Recognition of an ANR family transcriptional regulator by an antibody Fv

The site on this ANR family transcriptional regulator from Enterobacterales posed a problem of mixed chemistry. Its helices presented valine, leucine, isoleucine and phenylalanine side chains close beside an arginine and a lysine, with loop segments nearby. A binder had to cover the nonpolar groups while compensating the charged ones for any water it displaced. All structures and effects on binding described here were computed, and none was measured.

Target sequence: MKSFSVFQQVATTAARFERTGDFVTAARLWRKAFVISVNPANENWCQVRAQHCENVLRRLTGNVMNSIGGVA

Starting Fv: VH: QVQLQQSGPELVRPGVSVKISCKGSGYTFTDYFLHWVKQSHAESLEWIGVIYPGKGKTNYNQKFKDKATMTVDISSSTAYLELARLTSEDSAIYYCARDDIVYFSFAYWGQGTLVTVSS VL: DIVMTQTPKFLLVSAGDKVTITCKASQSISMELTWYQQKPGQSPKLLIYYASTRYAGVPDRFTGSGYGTDFTFTISTVQAEDLAVYFCQQELKNVYTFGGGTKVEIK

Structure prediction before any mutation:
């Protein structure tokens, strides 16, 4: 049985949460994977994925606030 | 079998520093985040910070950034917490804890180190 | 600032009673809520993570639920050995925060 590295386990789980729409957890796991990563390509990928999840959260939060705040 | 063994109790005077230890065994020390937690009384847990031993990278609770210093010695699989310029408010039990690989929870805790600051 | 408000602070119950403890987060934390048990003289013990998942070896009488800001921890049929302080915990923006604890005593 193959064991996954700690980086692989964290990154795979981050991707699963991202796919299922838990962008809070996904972003936090991508940031954890960034710290664990030992090479620049993986660091960059984790940073990009974390930023993506955070951007989605801003859009969702902004859309909710805009909908509420647009009532006059 | 994961185990975190902490150093024994400390009785110290105000104004000095103390350094307590947490030795990890039964796992790859450099692969997991290690946290420090302060318990001032039975119903008061405060997170001090986290260190990733594989890179020595730290993140501190702002409340403790001028009080606490976290370091590691990879060769002995031991983490350290140094508390500076002690006052009576620093009297507490201090725990090390290992977070889970993919969850933000602490499944493994050290037994605690009692630090007592008295004049 | 993320505040975890845990209630009640204290419960005195009889063996066999149901215990309910709540934690409210000041911001949404999705499902990232953890429950610990700390018996007298012991270190905290992980009971439940990701709001509702029991850690290995944790009895079925311990359950957790909730999403977002409102979380509940329940002991369905409390036993004498459940005398402890219970804490919730969350992580958001790289900061870990514990609830204020609930002391459970059994008659």
């Amino acid at each position: 049985m193959k064991s996954f590295s700690v980086f692989q386990q964290v990154a795979t789980t981050a991707a699963r949460f991202e796919r299922t729409g838990d962008f809070v957890t996904a972003a936090r796991l991508w940031r954890k994977a960034f710290v664990i990563s030992v090479n620049p390509a993986n660091e960059n990928w984790c940073q990009v994925r974390a930023q993506h999840c955070e951007n989605v959260l801003r859009r969702l939060t902004g859309n909710v606030m805009n909908s509420i705040g647009g009532v006059a | 079998q994961v185990q975190l063994q902490q150093s024994g109790p400390e009785l110290v005077r105000p104004g000095v520093s103390v350094k307590i230890s947490c030795k990890g065994s039964g796992y790859t020390f450099t692969d997991y985040f290690l946290h420090w937690v302060k318990q001032s009384h039975a119903e008061s847990l405060e997170w001090i910070g986290v260190i990733y031993p594989g890179k020595g990278k730290t993140n501190y609770n702002q409340k403790f950034k001028d009080k606490a210093t976290m370091t590691v010695d990879i060769s002995s699989s031991t983490a350290y917490l140094e508390l500076a310029r002690l006052t009576s408010e620093d009297s507490a039990i201090y725990y090390c804890a290992r977070d889970d690989i993919v969850y933000f929870s602490f499944a493994y805790w050290g037994q605690g180190t009692l630090v007592t600051v008295s004049s | 600032d993320i505040v975890m408000t845990q209630t009640p602070k204290f419960l005195l119950v009889s063996a066999g009673d149901k215990v309910t403890i709540t934690c409210k987060a000041s911001q949404s934390i999705s499902m990232e809520l953890t429950w610990y048990q700390q018996k007298p003289g012991q270190s905290p013990k992980l009971l439940i993570y990701y709001a509702s998942t029991r850690y290995a070896g944790v009895p079925d009488r311990f359950t957790g639920s909730g999403y977002g800001t409102d979380f509940t921890f329940t002991i369905s049929t409390v036993q004498a050995e459940d005398l402890a302080v219970y804490f919730c915990q969350q992580e958001l923006k790289n900061v870990y925060t514990f609830g204020g604890g609930t002391k459970v005593e059994i008659k």

Binder residues carry the prefix H: for the heavy chain or L: for the light chain, and target residues carry none. Numbering is sequential along each chain and follows no antibody scheme. In the starting model, the heavy chain lay against V6, T13, L29, V35 and I36, the light chain met F17, D22, V24 and T25, and R28 and K32 each formed a salt bridge. Every variant was built from and compared with the reference, the best design up to that point.

Owing to H:K57Q, the complex was predicted to weaken. The lysine, in CDR-H2, had rested against V35, and the glutamine variant could not be placed reliably on the target. Glutamine is shorter and uncharged, so either reach or charge may have mattered, but no new contacts were available to distinguish them.

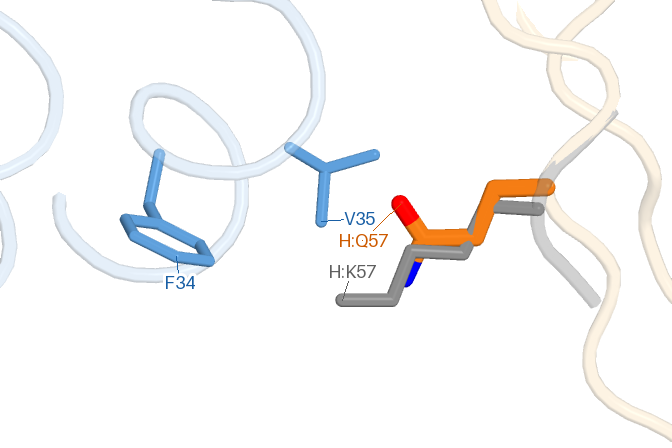
H:K57Q near target F34 and V35, with the old side chain in gray, the new one in orange and target residues in blue. In every panel, a dashed line is a polar contact in that particular model; only those that persist from model to model count as bonds in the text.

Engineered into the reference, L:E91W loosened the modelled binding. This CDR-L3 glutamate had lain against R28, forming a salt bridge through its side chain and a hydrogen bond through its backbone. The variant's binding geometry was uncertain. Tryptophan can stack on arginine, but here it probably could not make up for the missing countercharge, and its bulk may have been hard to accommodate.

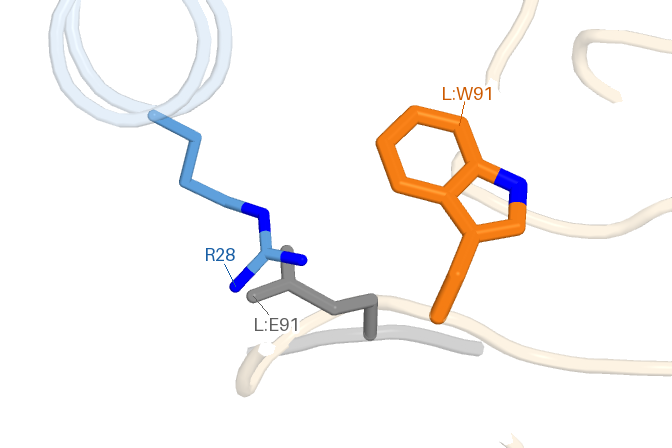
L:E91W with target R28.

The expected effect of H:F33N was weaker binding. The CDR-H1 phenylalanine had covered K32, V35 and I36, and no dependable arrangement emerged with asparagine. A small polar amide was presumably a poor substitute for a broad ring on this largely hydrocarbon surface.

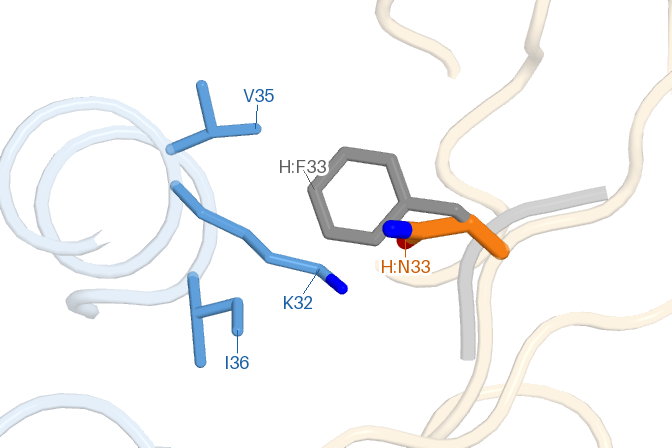
H:F33N, laid onto the earlier design's pose, with target K32, V35 and I36.

Predicted affinity after H:Y52S was reduced. In CDR-H2, the tyrosine had shared V35 and I36 with H:F33. The serine variant's position on the target remained unresolved, but keeping a hydroxyl while discarding the ring probably left too little surface to cover these branched side chains.

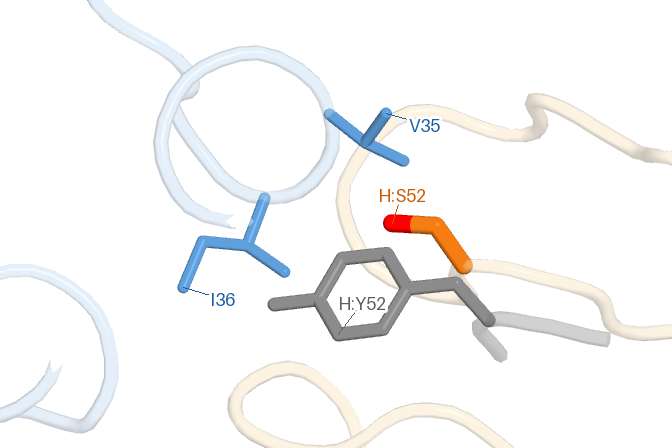
H:Y52S with target V35 and I36.

Within the binder, H:F33K decreased the computed affinity, and it gave no trustworthy model of the complex. Lysine offered more hydrocarbon than asparagine, yet it would have brought a positive charge near K32. The two substitutions together suggested that the patch formed by K32, V35 and I36 preferred a large nonpolar partner.

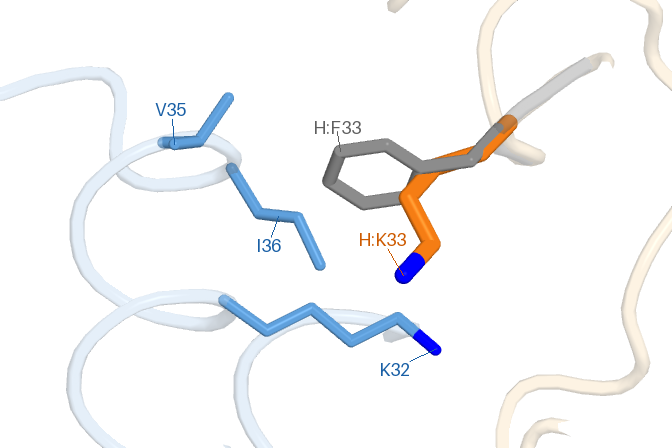
H:F33K, laid onto the earlier design's pose, with target K32, V35 and I36.

The pair H:D31I/H:V102Q was classed as affinity-reducing in the prediction. The CDR-H1 aspartate had touched V6 and the CDR-H3 valine had touched T13, but neither replacement could be located with confidence. One substitution removed a charge and the other made a nonpolar side chain polar. Because they arrived together, the loss could not be assigned to either.

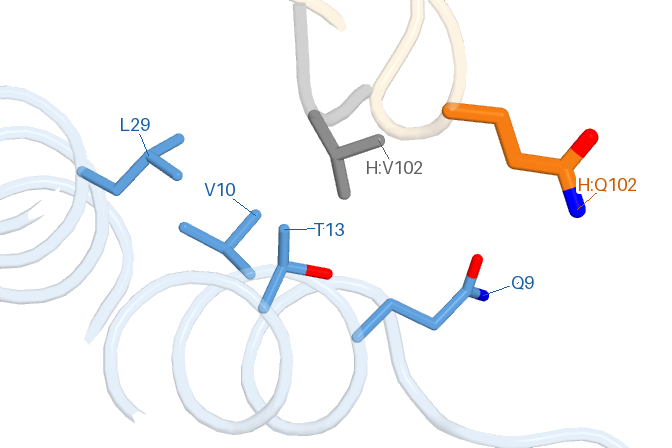
H:V102Q from the paired variant, laid onto the earlier design's pose, with target Q9, V10, T13 and L29.

With H:I101Y, the complex was expected to weaken. This CDR-H3 isoleucine had set its side chain against V6 while its backbone hydrogen-bonded to K32. How the tyrosine variant sat on the target was unclear. A long, rigid ring may have fitted badly where an aliphatic group had served. The starting design remained the reference.

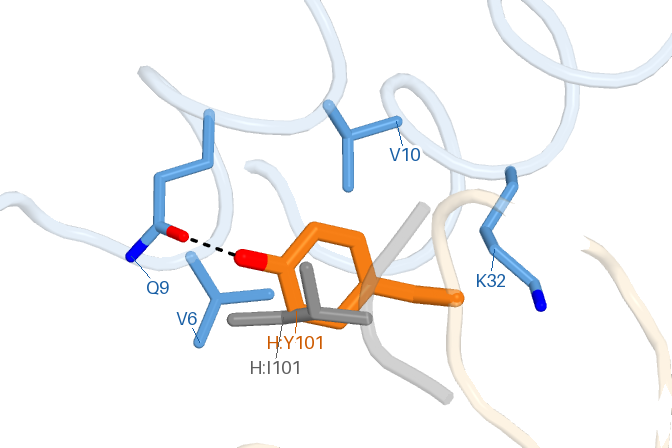
H:I101Y with target V6, Q9, V10 and K32.

Introduced into the reference, L:E32H tightened the predicted binding. The CDR-L1 glutamate had hydrogen-bonded to T25 and lain against both T25 and R28. Histidine kept the interactions with T25 but not with R28. Elsewhere, L:L92 gained a backbone hydrogen bond to R28 and H:V50 reached V71, while L:E91 lost its close packing with R28 but kept its salt bridge. Since the old glutamate had formed no salt bridge with the target, a largely neutral ring may have served T25 at a lower cost in desolvation. This variant became the reference.

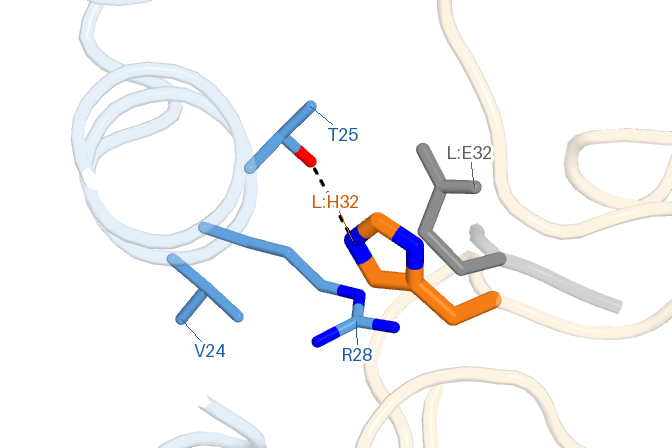
L:E32H with target V24, T25 and R28.

The calculations suggested that H:D100A strengthened binding. This CDR-H3 residue had engaged K32 only through its backbone, and alanine preserved that hydrogen bond. H:V102 gained contact with Q9, and L:M31 with F17 and T25, although H:V50 lost V71. Removing a carboxylate that had no partner on the target may have eased burial of the loop or let it settle differently. The substitution was carried forward alongside L:E32H.

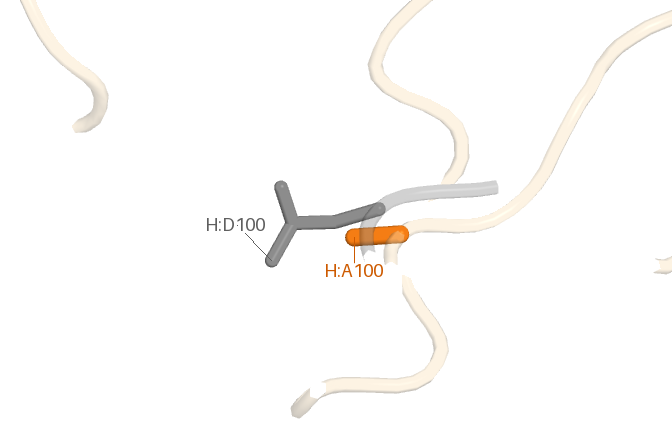
H:D100A, with no target residue close enough to be drawn.

Modelled affinity after H:V102L was essentially unchanged. Valine had touched Q9 and T13, whereas leucine touched Q9 and V10. Its neighbour H:I101 exchanged Q9 for V10, H:F33 reached V71, and L:L92 formed a hydrogen bond with G69, backbone to backbone. The larger side chain apparently redistributed contacts without a net benefit, and the reference kept valine.

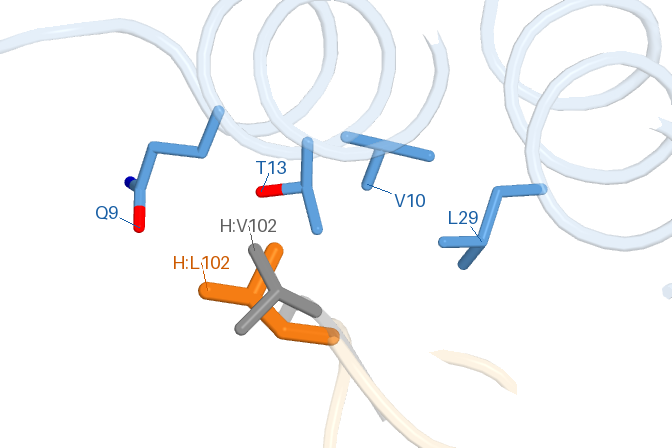
H:V102L with target Q9, V10, T13 and L29.

In the binder, H:V102M/L:Y96D greatly decreased the predicted affinity. Methionine retained Q9 and T13 and added V10. In CDR-L3, however, the tyrosine had hydrogen-bonded to R28, and aspartate made no persistent contact with the target. The backbone hydrogen bond from H:Y103 to K32 also disappeared. The shorter aspartate probably could not reach R28 despite its complementary charge, but neither substitution was tested alone, so methionine may have shared in the loss. The pair was discarded.

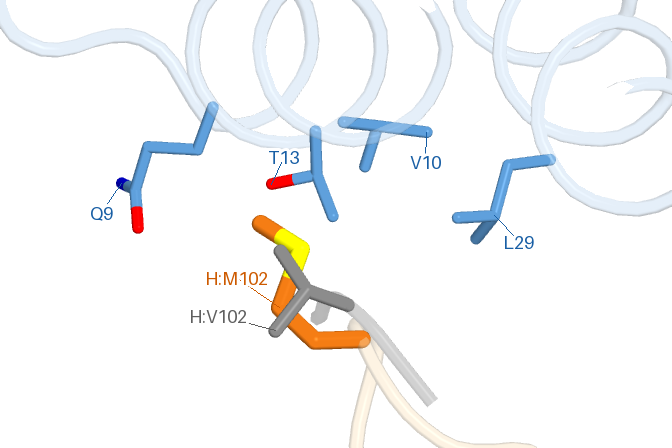
H:V102M from the paired variant, with target Q9, V10, T13 and L29.

H:D31G was classed as affinity-reducing by the calculations. Aspartate had rested against V6, which glycine only grazed, and new contacts of H:F33 with V71 and H:K57 with A72 did not compensate. Lost coverage of V6 or a more flexible CDR-H1 could have been responsible. The earlier variant containing isoleucine here had also fared worse, leaving open a role for aspartate itself, and the reference retained it.

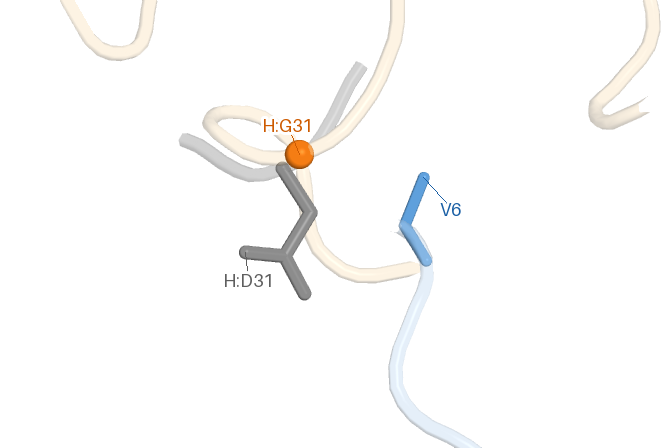
H:D31G with target V6.

Owing to H:D99E/H:I101L, the modelled complex strengthened. Glutamate maintained the salt bridge that aspartate had made with K32. Leucine kept isoleucine's contacts with V6 and Q9 and its backbone hydrogen bond to K32, and extended to V10. L:H32 also came to lie against R28. A longer acid may have met the lysine more comfortably, and a differently branched aliphatic group may have fitted the helix in a way that tyrosine could not. Their contributions were not separated, and both entered the reference.

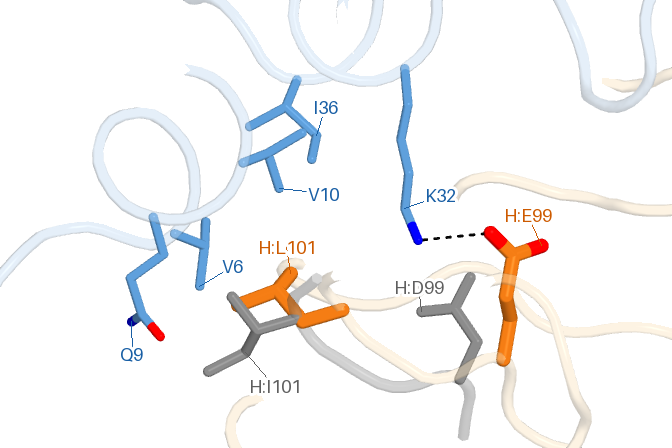
H:D99E/H:I101L with target V6, Q9, V10, K32 and I36.

Engineered into this reference, L:L92P roughly preserved the computed binding. The CDR-L3 leucine had contacted V24 and R28 and hydrogen-bonded to the backbone of G69, whereas proline only brushed R28. H:L101 also lost Q9, and L:Y96 lost its hydrogen bond to R28. The contacts did not explain why these losses cost so little. Leucine was kept.

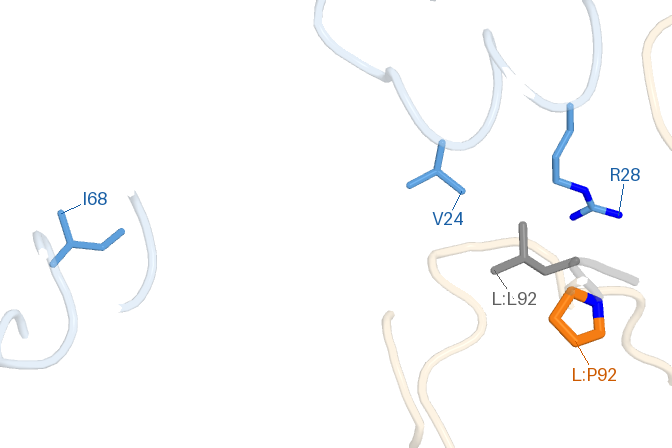
L:L92P with target V24, R28 and I68.

The likely effect of H:Y52I, according to the model, was weaker binding. Tyrosine had covered V35 and I36, while isoleucine touched V35 and V71. H:F33 lost I36 as well, L:S30 lost V24, and L:L92 no longer lay against R28. Taken with the serine variant, this suggested that neither a hydroxyl nor a nonpolar group alone sufficed, and that the ring's shape helped keep I36 covered. The reference was unchanged.

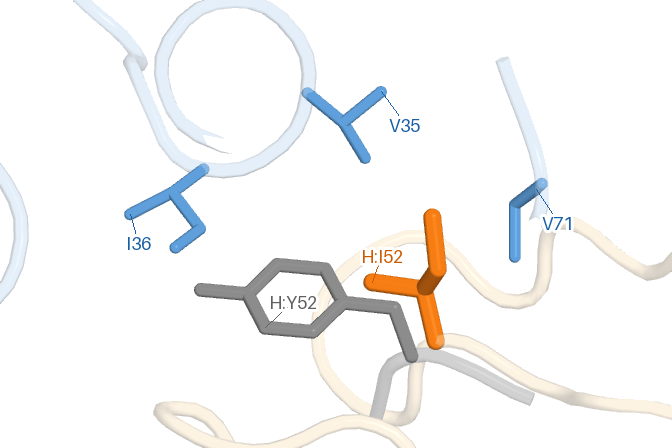
H:Y52I with target V35, I36 and V71.

The best design overall therefore carried H:D99E/H:D100A/H:I101L/L:E32H. Its predicted binding was far better than that of the starting Fv, and its interface was modelled with confidence.

Final Fv: VH: QVQLQQSGPELVRPGVSVKISCKGSGYTFTDYFLHWVKQSHAESLEWIGVIYPGKGKTNYNQKFKDKATMTVDISSSTAYLELARLTSEDSAIYYCAREALVYFSFAYWGQGTLVTVSS VL: DIVMTQTPKFLLVSAGDKVTITCKASQSISMHLTWYQQKPGQSPKLLIYYASTRYAGVPDRFTGSGYGTDFTFTISTVQAEDLAVYFCQQELKNVYTFGGGTKVEIK

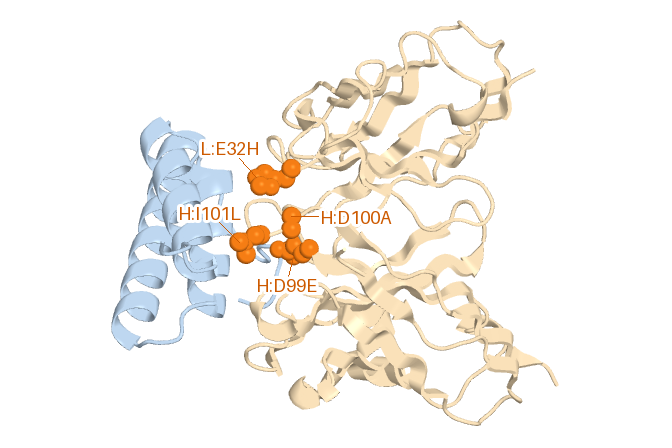
The whole final complex, with the target in pale blue, the binder in pale orange and side chains that differ from the start as orange spheres.

The predictions favored a binder organized around the target's two basic residues. K32 took an acid at H:99 and backbone hydrogen bonds from H:100, H:101 and H:103. R28 took a glutamate at L:91 and a hydrogen bond from L:Y96, while H:F104 lay against both R28 and K32. Around this core, the models preferred aromatic rings at H:33 and H:52 over V35 and I36, an aliphatic side chain at H:101 against V6, Q9 and V10, and valine or leucine at H:102. They also favored histidine at L:32 beside T25, alanine at H:100, and retention of H:D31 and H:K57.

The changes they disfavored were replacing the rings over V35 and I36 with polar, charged or aliphatic groups, putting bulky aromatics at H:101 or L:91, and stripping H:31 of its side chain. Acidic groups had to be judged individually: the best design kept those that paired with R28 and K32, and shed two that formed no salt bridge with the target.